Mutating an antibody Fv against a Cupin type-2 domain-containing protein

Target, Cupin type-2 domain-containing protein: MRMSSCSAAAAVAGLLLGARAQAQEAGLAKPNLVLRQLVEAMPRDASQEVRILTATFKPGDRTVRHSHRFPVTVYVLEGAFTLELKGQPAVVVKAGEAYVEPPHVEMVGYNRSAVEPTKVVIFYVSGRDTPFLDPLH

Starting heavy chain (HC) and light chain (LC), each numbered sequentially: VH: EVQLVQSGAEVKKPGASVKVSCKASGYTFTNYAMHWVRQAPGQGLEWIGYIRPDDGYTTYRRKFQGRVTMTADTSTSTVYMELSSLRSEDTAVYYCARLPRDSVAFAYWGQGTLVTVSS VL: DVQVTQSPSSLSASVGDRVTITCRSSQSYTYMFGGSALSWYLHKPGKAPQLLIYEASKRASGVPDRFSGSGSGTDFTLTISSLQPEDFATYYCQQYGSDSITFGQGTKVEIK

Structure prediction before any mutation:
């Protein structure tokens, strides 16, 4: 609970000032768990290819219809990313959240906003010589 | 190096069938769809369809539905395209083609197979 | 189906000329990450087609820098900055759509 005006400056200084500044010596990094999920169909090759991609979706931008051969993890940096997965309800992934796209599922990803961009980071672990996506028709 | 090597020229009569092969090398065969494109004399390029060798999924352009069948043999890294009920307008050079890893343009082409349909 | 129209159907030009070919698609498609799903090919009789430009403006490996592509949405242009003897051929644009893959009707570039 915050204190009153003049004492609130002292007490807010207590919240903003001192209490958090009391960790003034270097501390340990505090990781934030975003996603933990058992995932099937990961590649089983002795060596695997790791790709990290970034993308900005302008308002209304969408992918071609596609699937992936292995699980794809998307993390949303800004905005919200919408995934339409065949046979499933649409998924909305918000900034600070992650989602694992299942392999062999037809999908379209897009930015539903009319005004705000959406920025994502994509993590993909695959077998050797694997295309990022299979475009479908 | 990616290579697509097709079977030799064919001469067929109307009403027959033809089966053209495309042997792939230099890449993981099951990772990439194989497309087929043809060009009749005096005409432009025409997409026929594709097959995914890993699961056998096929998509054919509507005008070829019911006449074309594509198959893949993973043991020989070979795709086949069979076109039945041949007509004179099916006379064309038939190409197999593959997309590159990270785009949707035909970067790799077979040498072409001339199919001639004549009485 | 997506309609793809090239202009002109043919043209006559001399070595050293600047050549411009246009392609109009009835719908706009993008590949992942904002690239247009539009490509350009060179085709000579007896040879396989050769990819020149992909994603509207990117040159394929080994393609000389006299070839350039531009445009977005539904309107695209292939430019040959200085025509060479080996460039007399038929050129095709190609739209990768949701339901089909469509080539333009072709533009034949002939020696004047």
């Amino acid at each position: 609970m915050r204190m009153s005006s003049c004492s609130a400056a002292a007490a807010v200084a207590g919240l903003l000032l001192g209490a958090r500044a009391q960790a003034q010596e270097a501390g340990l990094a505090k990781p934030n768990l975003v996603l933990r999920q058992l995932v099937e169909a990961m590649p089983r090759d002795a060596s695997q290819e790791v790709r990290i991609l970034t993308a900005t979706f302008k308002p209304g931008d969408r992918t071609v219809r596609h699937s992936h051969r292995f699980p794809v993890t998307v993390y949303v940096l800004e905005g919200a990313f919408t995934l339409e997965l065949k046979g499933q309800p649409a998924v909305v992934v918000k900034a600070g959240e992650a989602y694992v796209e299942p392999p062999h599922v037809e999908m379209v990803g897009y930015n539903r906003s009319a005004v705000e961009p959406t920025k994502v980071v994509i993590f993909y672990v695959s077998g050797r010589d694997t295309p990022f996506l299979d475009p479908l028709h | 190096e990616v290579q697509l090597v097709q079977s030799g020229a064919e001469v067929k009569k109307p009403g027959a069938s033809v089966k053209v092969s495309c042997k792939a090398s230099g890449y993981t065969f099951t990772n990439y769809a194989m497309h087929w494109v043809r060009q009749a004399p005096g005409q432009g390029l025409e997409w026929i369809g594709y097959i995914r060798p890993d699961d056998g999924y096929t998509t054919y352009r509507r005008k070829f539905q019911g006449r074309v069948t594509m198959t893949a043999d993973t043991s020989t890294s070979t795709v086949y395209m069979e076109l039945s009920s041949l007509r004179s307008e099916d006379t064309a050079v038939y190409y197999c083609a593959r997309l590159p890893r990270d785009s949707v343009a035909f970067a790799y082409w077979g040498q072409g197979t001339l199919v001639t349909v004549s009485s | 189906d997506v309609q793809v129209t090239q202009s002109p159907s043919s043209l006559s030009a001399s070595v050293g000329d600047r050549v411009t070919i246009t392609c109009r698609s009835s719908q706009s498609y993008t590949y992942m990450f904002g690239g247009s799903a539009l490509s350009w090919y060179l085709h000579k009789p007896g040879k396989a087609p050769q990819l020149l430009i992909y994603e509207a403006s990117k040159r394929a490996s080994g393609v000389p820098d006299r070839f350039s592509g531009s445009g977005s949405g539904t309107d695209f242009t292939l430019t040959i900055s200085s025509l060479q003897p080996e460039d007399f051929a038929t050129y095709y644009c190609q739209q990768y759509g949701s339901d089909s893959i469509t080539f333009g009707q072709g533009t034949k570039v002939e020696i004047k």

All structures and effects here come from computation, not from experiment.

HC D102 forms a salt bridge with target R51 and a hydrogen bond to the backbone of target F132, while LC Y31 rests against target L133. Does a variant with HC D102T and LC Y31R lose or gain affinity relative to its parent, the starting design?

Prediction: It loses affinity. No reliable pose emerges, so either the missing carboxylate or the missing aromatic ring could be responsible.

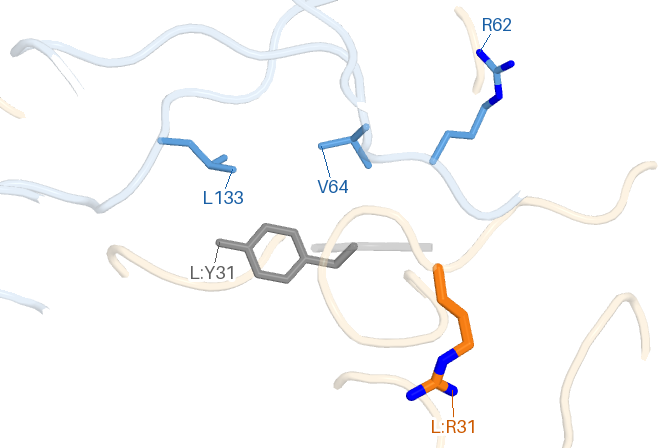
LC Y31R overlaid on the parent's pose, with the old side chain gray, the new one orange, and target R62, V64 and L133 blue. Dashes in these pictures mark polar contacts in a single prediction; the text goes by what most predictions agree on, which may be fewer bonds.

HC Y50 hydrogen-bonds to the backbone of target H137. True or false: HC Y50F would boost affinity.

Prediction: False; affinity stays about level, and the parent is retained. The phenylalanine lies against target L136 and H137, and this packing may offset the loss of the hydroxyl's bond.

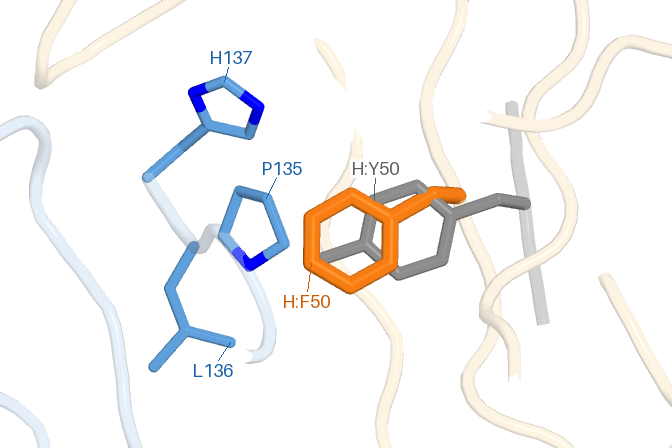
HC Y50F with target P135, L136 and H137.

HC T30 and N31 both hydrogen-bond to target R69 through their backbones, and the asparagine side chain also bonds to R69 and the target backbone at D129. Does HC T30S with HC N31P damage the interface?

Prediction: Yes, binding likely suffers. The pose is uncertain. Proline lacks asparagine's polar side chain and restricts the loop, a plausible cause, though neither mutation is tested alone.

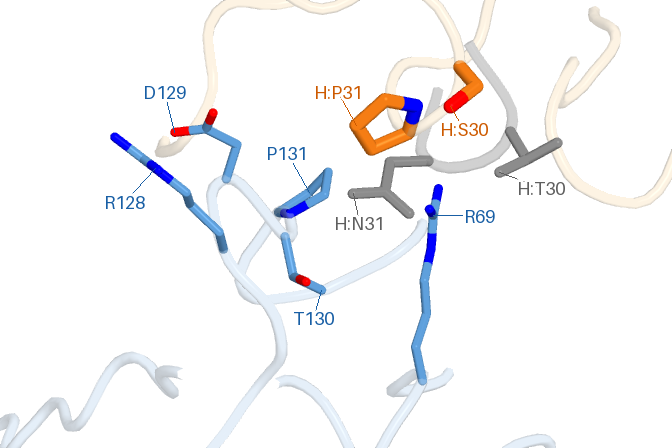
HC T30S and N31P with target R69 and R128 to P131.

LC F33 sits on a hydrophobic patch made of target L53, A55, I122 and F132. Does LC F33L improve binding, or is it a liability?

Prediction: Neither; it is about neutral, and the parent stays. Leucine reaches only target L53, suggesting that a fairly large hydrophobic group can serve without covering the whole patch.

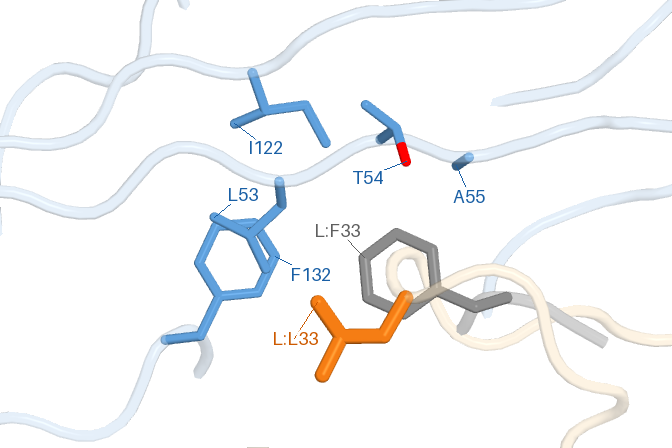
LC F33L with target L53, A55, I122 and F132.

HC D102L alone replaces the aspartate that engages target R51 and the F132 backbone. Would you keep this variant or drop it?

Prediction: Drop it; binding suffers. The variant cannot be placed with confidence. Leucine is roughly aspartate's shape but has no side-chain charge or hydrogen bonding, so the polar interactions probably matter.

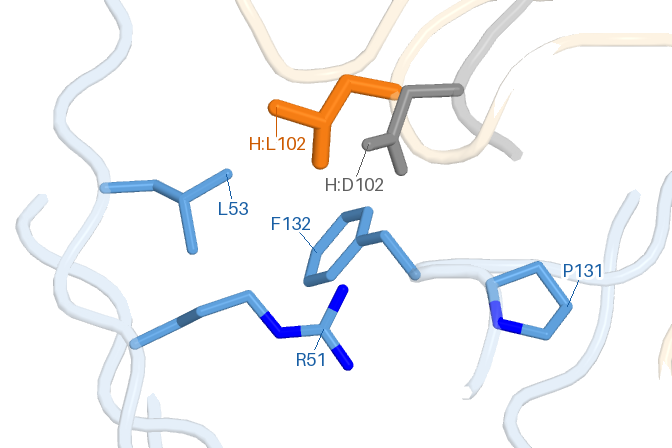
HC D102L with target R51, L53, P131 and F132.

HC N31 bonds to target R69 and D129, while HC R101 pairs with target E49 but lies near the positive target R51. Compared with the parent, does HC N31W with HC R101D improve binding?

Prediction: No, binding declines, and no dependable pose is found. Reversing the charge might ease repulsion from target R51 but would forfeit the E49 salt bridge, and tryptophan may disrupt the asparagine's bonds.

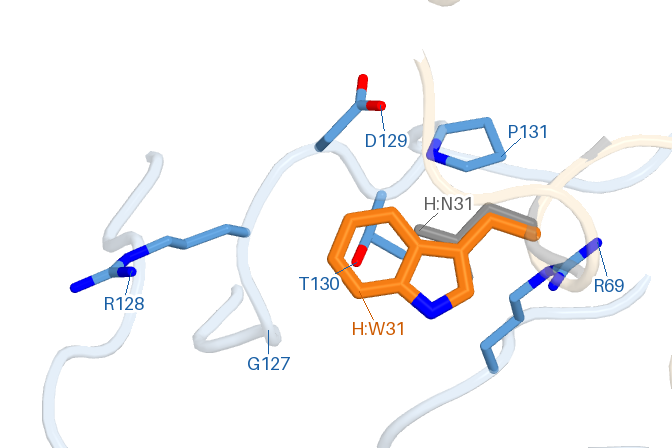
HC N31W overlaid on the parent's pose, with target R69 and G127 to P131.

LC Y96 leans on target P135 and H137. Does the LC Y96Q variant lose or gain affinity?

Prediction: It gains affinity and becomes the parent. Glutamine trades the ring's packing for a hydrogen bond to target H137. A smaller side chain may leave the target's C-terminal end more room.

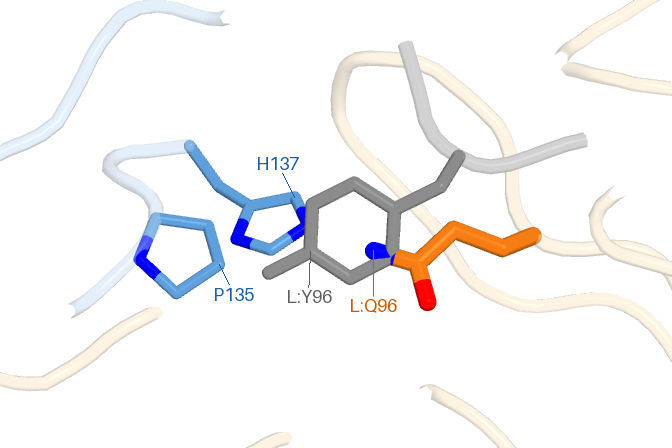
LC Y96Q with target P135 and H137.

LC Q96 now bonds to target H137, which LC S98 only grazes, and HC T28 brushes target D129. True or false: combining HC T28N, LC Q96T and LC S98Q would boost affinity.

Prediction: True, affinity goes up, and all three mutations carry forward. LC T96 contacts target V64, while LC Q98 lies along target R65 and bonds to it through its own backbone. HC N28 remains peripheral, and HC W47 and Y50 gain contacts with target L136. The new hold on target V64 and R65 may explain the gain, but no mutation is isolated.

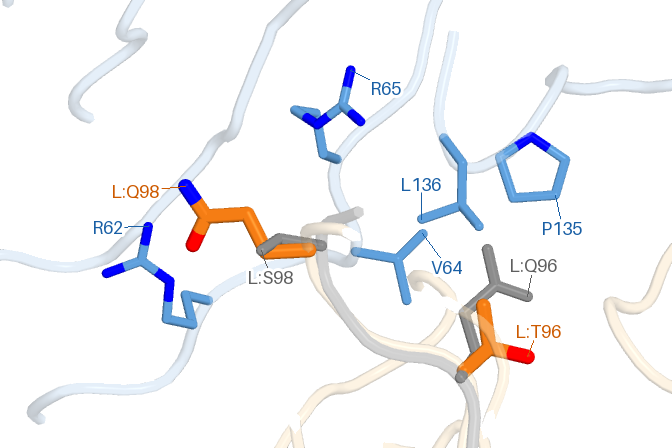
LC Q96T and S98Q with target V64, R65, P135 and L136, the earlier binder overlaid on the variant's pose.

In this parent, LC F33 packs against target L53 alone. Does LC F33V damage the interface?

Prediction: Yes, binding likely suffers. Valine still touches target L53, so that contact does not explain the loss. Since leucine is tolerated in the starting design, valine may be too short, or awkwardly branched for this loop.

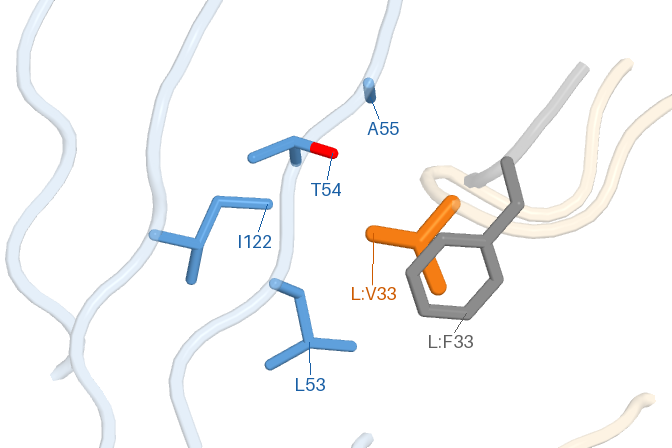
LC F33V with target L53, T54, A55 and I122.

HC L99 touches target P135, and LC Y29 covers target R62 and V64. Does HC L99Y with LC Y29M improve binding, or is it a liability?

Prediction: It improves binding, and both mutations join the parent. HC Y99 keeps the target P135 contact and adds a hydrogen bond to H137, whereas LC M29 scarcely reaches target V64. The pose shifts, with HC Y50 moving from target L136 to H137 and HC R52 bonding to target S67. Tyrosine's added reach and hydroxyl may help, although their effect cannot be separated from the other changes.

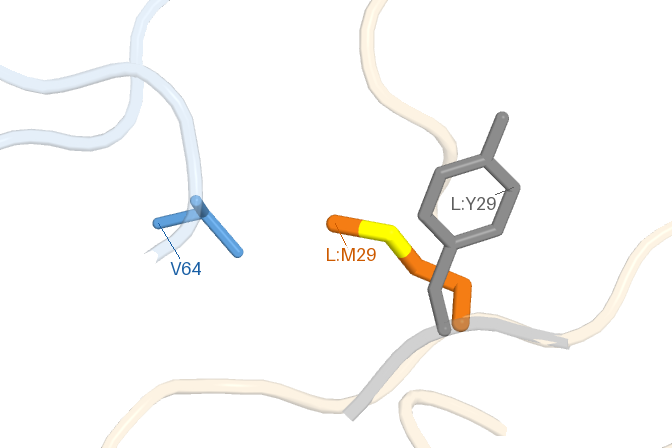
LC Y29M with target V64, the earlier binder overlaid on the variant's pose.

HC N31 bonds to target R69, R128 and D129, HC V104 rests on target P135, and LC Q98 holds target V64 and R65. Would you keep or drop a variant with HC N31S, HC V104A and LC Q98S?

Prediction: Drop it; binding suffers badly. Its pose is unresolved, but all three side chains shrink, which could loosen separate parts of the interface at once.

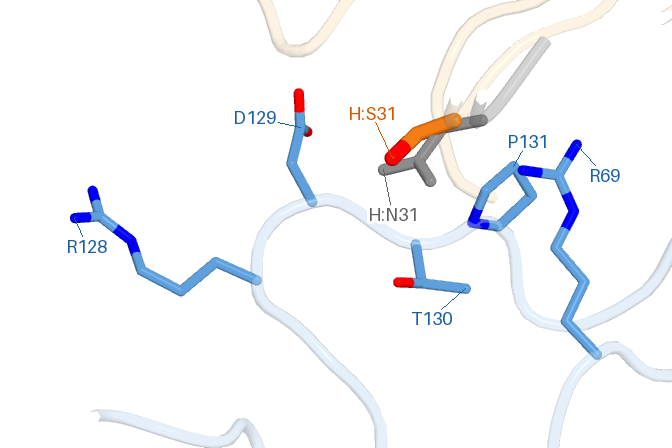
HC N31S with target R69 and R128 to P131.

HC D102 still pairs with target R51 and bonds to the F132 backbone. Does the HC D102F variant bind better than the parent?

Prediction: No, binding declines sharply, leaving no trustworthy pose. Like threonine and leucine, phenylalanine removes the carboxylate, the likely common problem. Its bulk may add crowding.

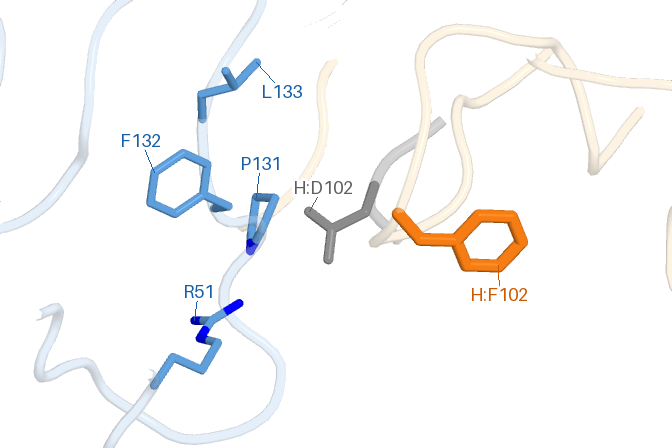
HC D102F with target R51, P131, F132 and L133.

HC Y99 touches target P135 and bonds to H137, while LC Q98 contacts target V64 and bonds to R65. Does HC Y99Q with LC Q98K lose or gain affinity?

Prediction: It loses a great deal of affinity. The new contacts cannot be modelled reliably. Losing the ring at target P135 and placing a positive charge beside target R65 are both possible causes.

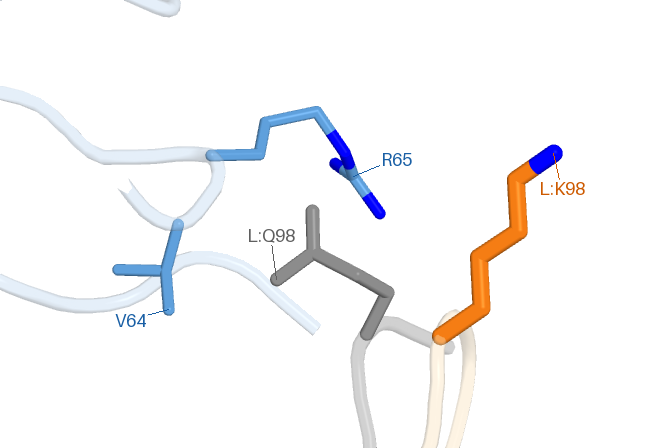
LC Q98K overlaid on the parent's pose, with target V64 and R65.

HC P100 makes no consistent target contact, and LC M29 just skims target V64. True or false: HC P100G with LC M29W would boost affinity.

Prediction: True, affinity goes up, making this the parent. LC W29 packs against target V64. HC D102 gains contact with target P131 and LC Q98 with target H137, while HC V104 leaves target P135 and LC F33 leaves target A55. The broad ring may cover the target's valine better, and glycine may let CDR-H3 settle differently; either could contribute.

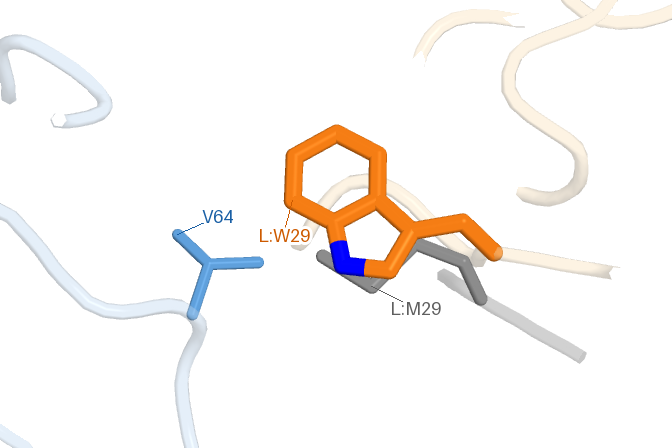
LC M29W with target V64.

HC T30 bonds to target R69 through its backbone. Does HC T30E damage the interface?

Prediction: No, binding likely holds at about the same level, and the parent is kept. Glutamate preserves the backbone bond but forms no salt bridge, so its side chain appears to add little.

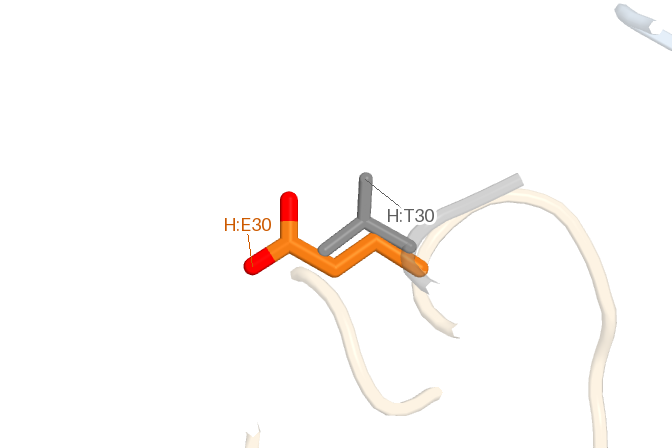
HC T30E, with no target residue near enough to be drawn.

The best design carries HC T28N, L99Y and P100G with LC Y29W, Y96T and S98Q. It has a confidently modelled interface and is predicted to bind far better than the starting design.

Final sequence: VH: EVQLVQSGAEVKKPGASVKVSCKASGYNFTNYAMHWVRQAPGQGLEWIGYIRPDDGYTTYRRKFQGRVTMTADTSTSTVYMELSSLRSEDTAVYYCARYGRDSVAFAYWGQGTLVTVSS VL: DVQVTQSPSSLSASVGDRVTITCRSSQSWTYMFGGSALSWYLHKPGKAPQLLIYEASKRASGVPDRFSGSGSGTDFTLTISSLQPEDFATYYCQQTGQDSITFGQGTKVEIK

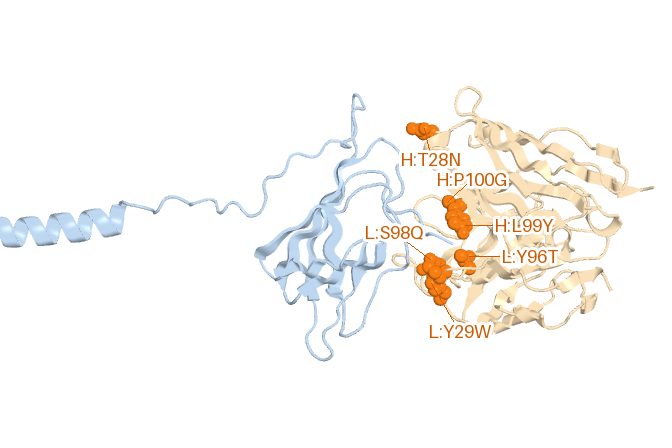
The final complex, with the target pale blue, the binder pale orange and the mutated side chains as orange spheres.

The predictions favor a binder that combines packing and hydrogen bonds around the target's C-terminal stretch and its V64 and R65 loop. The preferred set is tyrosine at HC 99 for target H137, glutamine at LC 98 for target R65 and tryptophan at LC 29 for target V64, though each arrives alongside other mutations. LC 96 favors a smaller polar residue over tyrosine, and LC 33 a hydrophobic side chain larger than valine against target L53.

They also favor keeping aspartate at HC 102, which retains its bond to the target F132 backbone even though the final model lacks the R51 salt bridge. Evidence from combined mutations supports keeping HC N31 between target R69 and D129, and HC R101 opposite target E49. HC 30 tolerates glutamate and HC 50 phenylalanine, without predicted gain. Avoid hydrophobic replacements at HC 102 and, more tentatively, replacing HC N31 or adding positive charge at LC 31 or LC 98 on this arginine-rich target surface.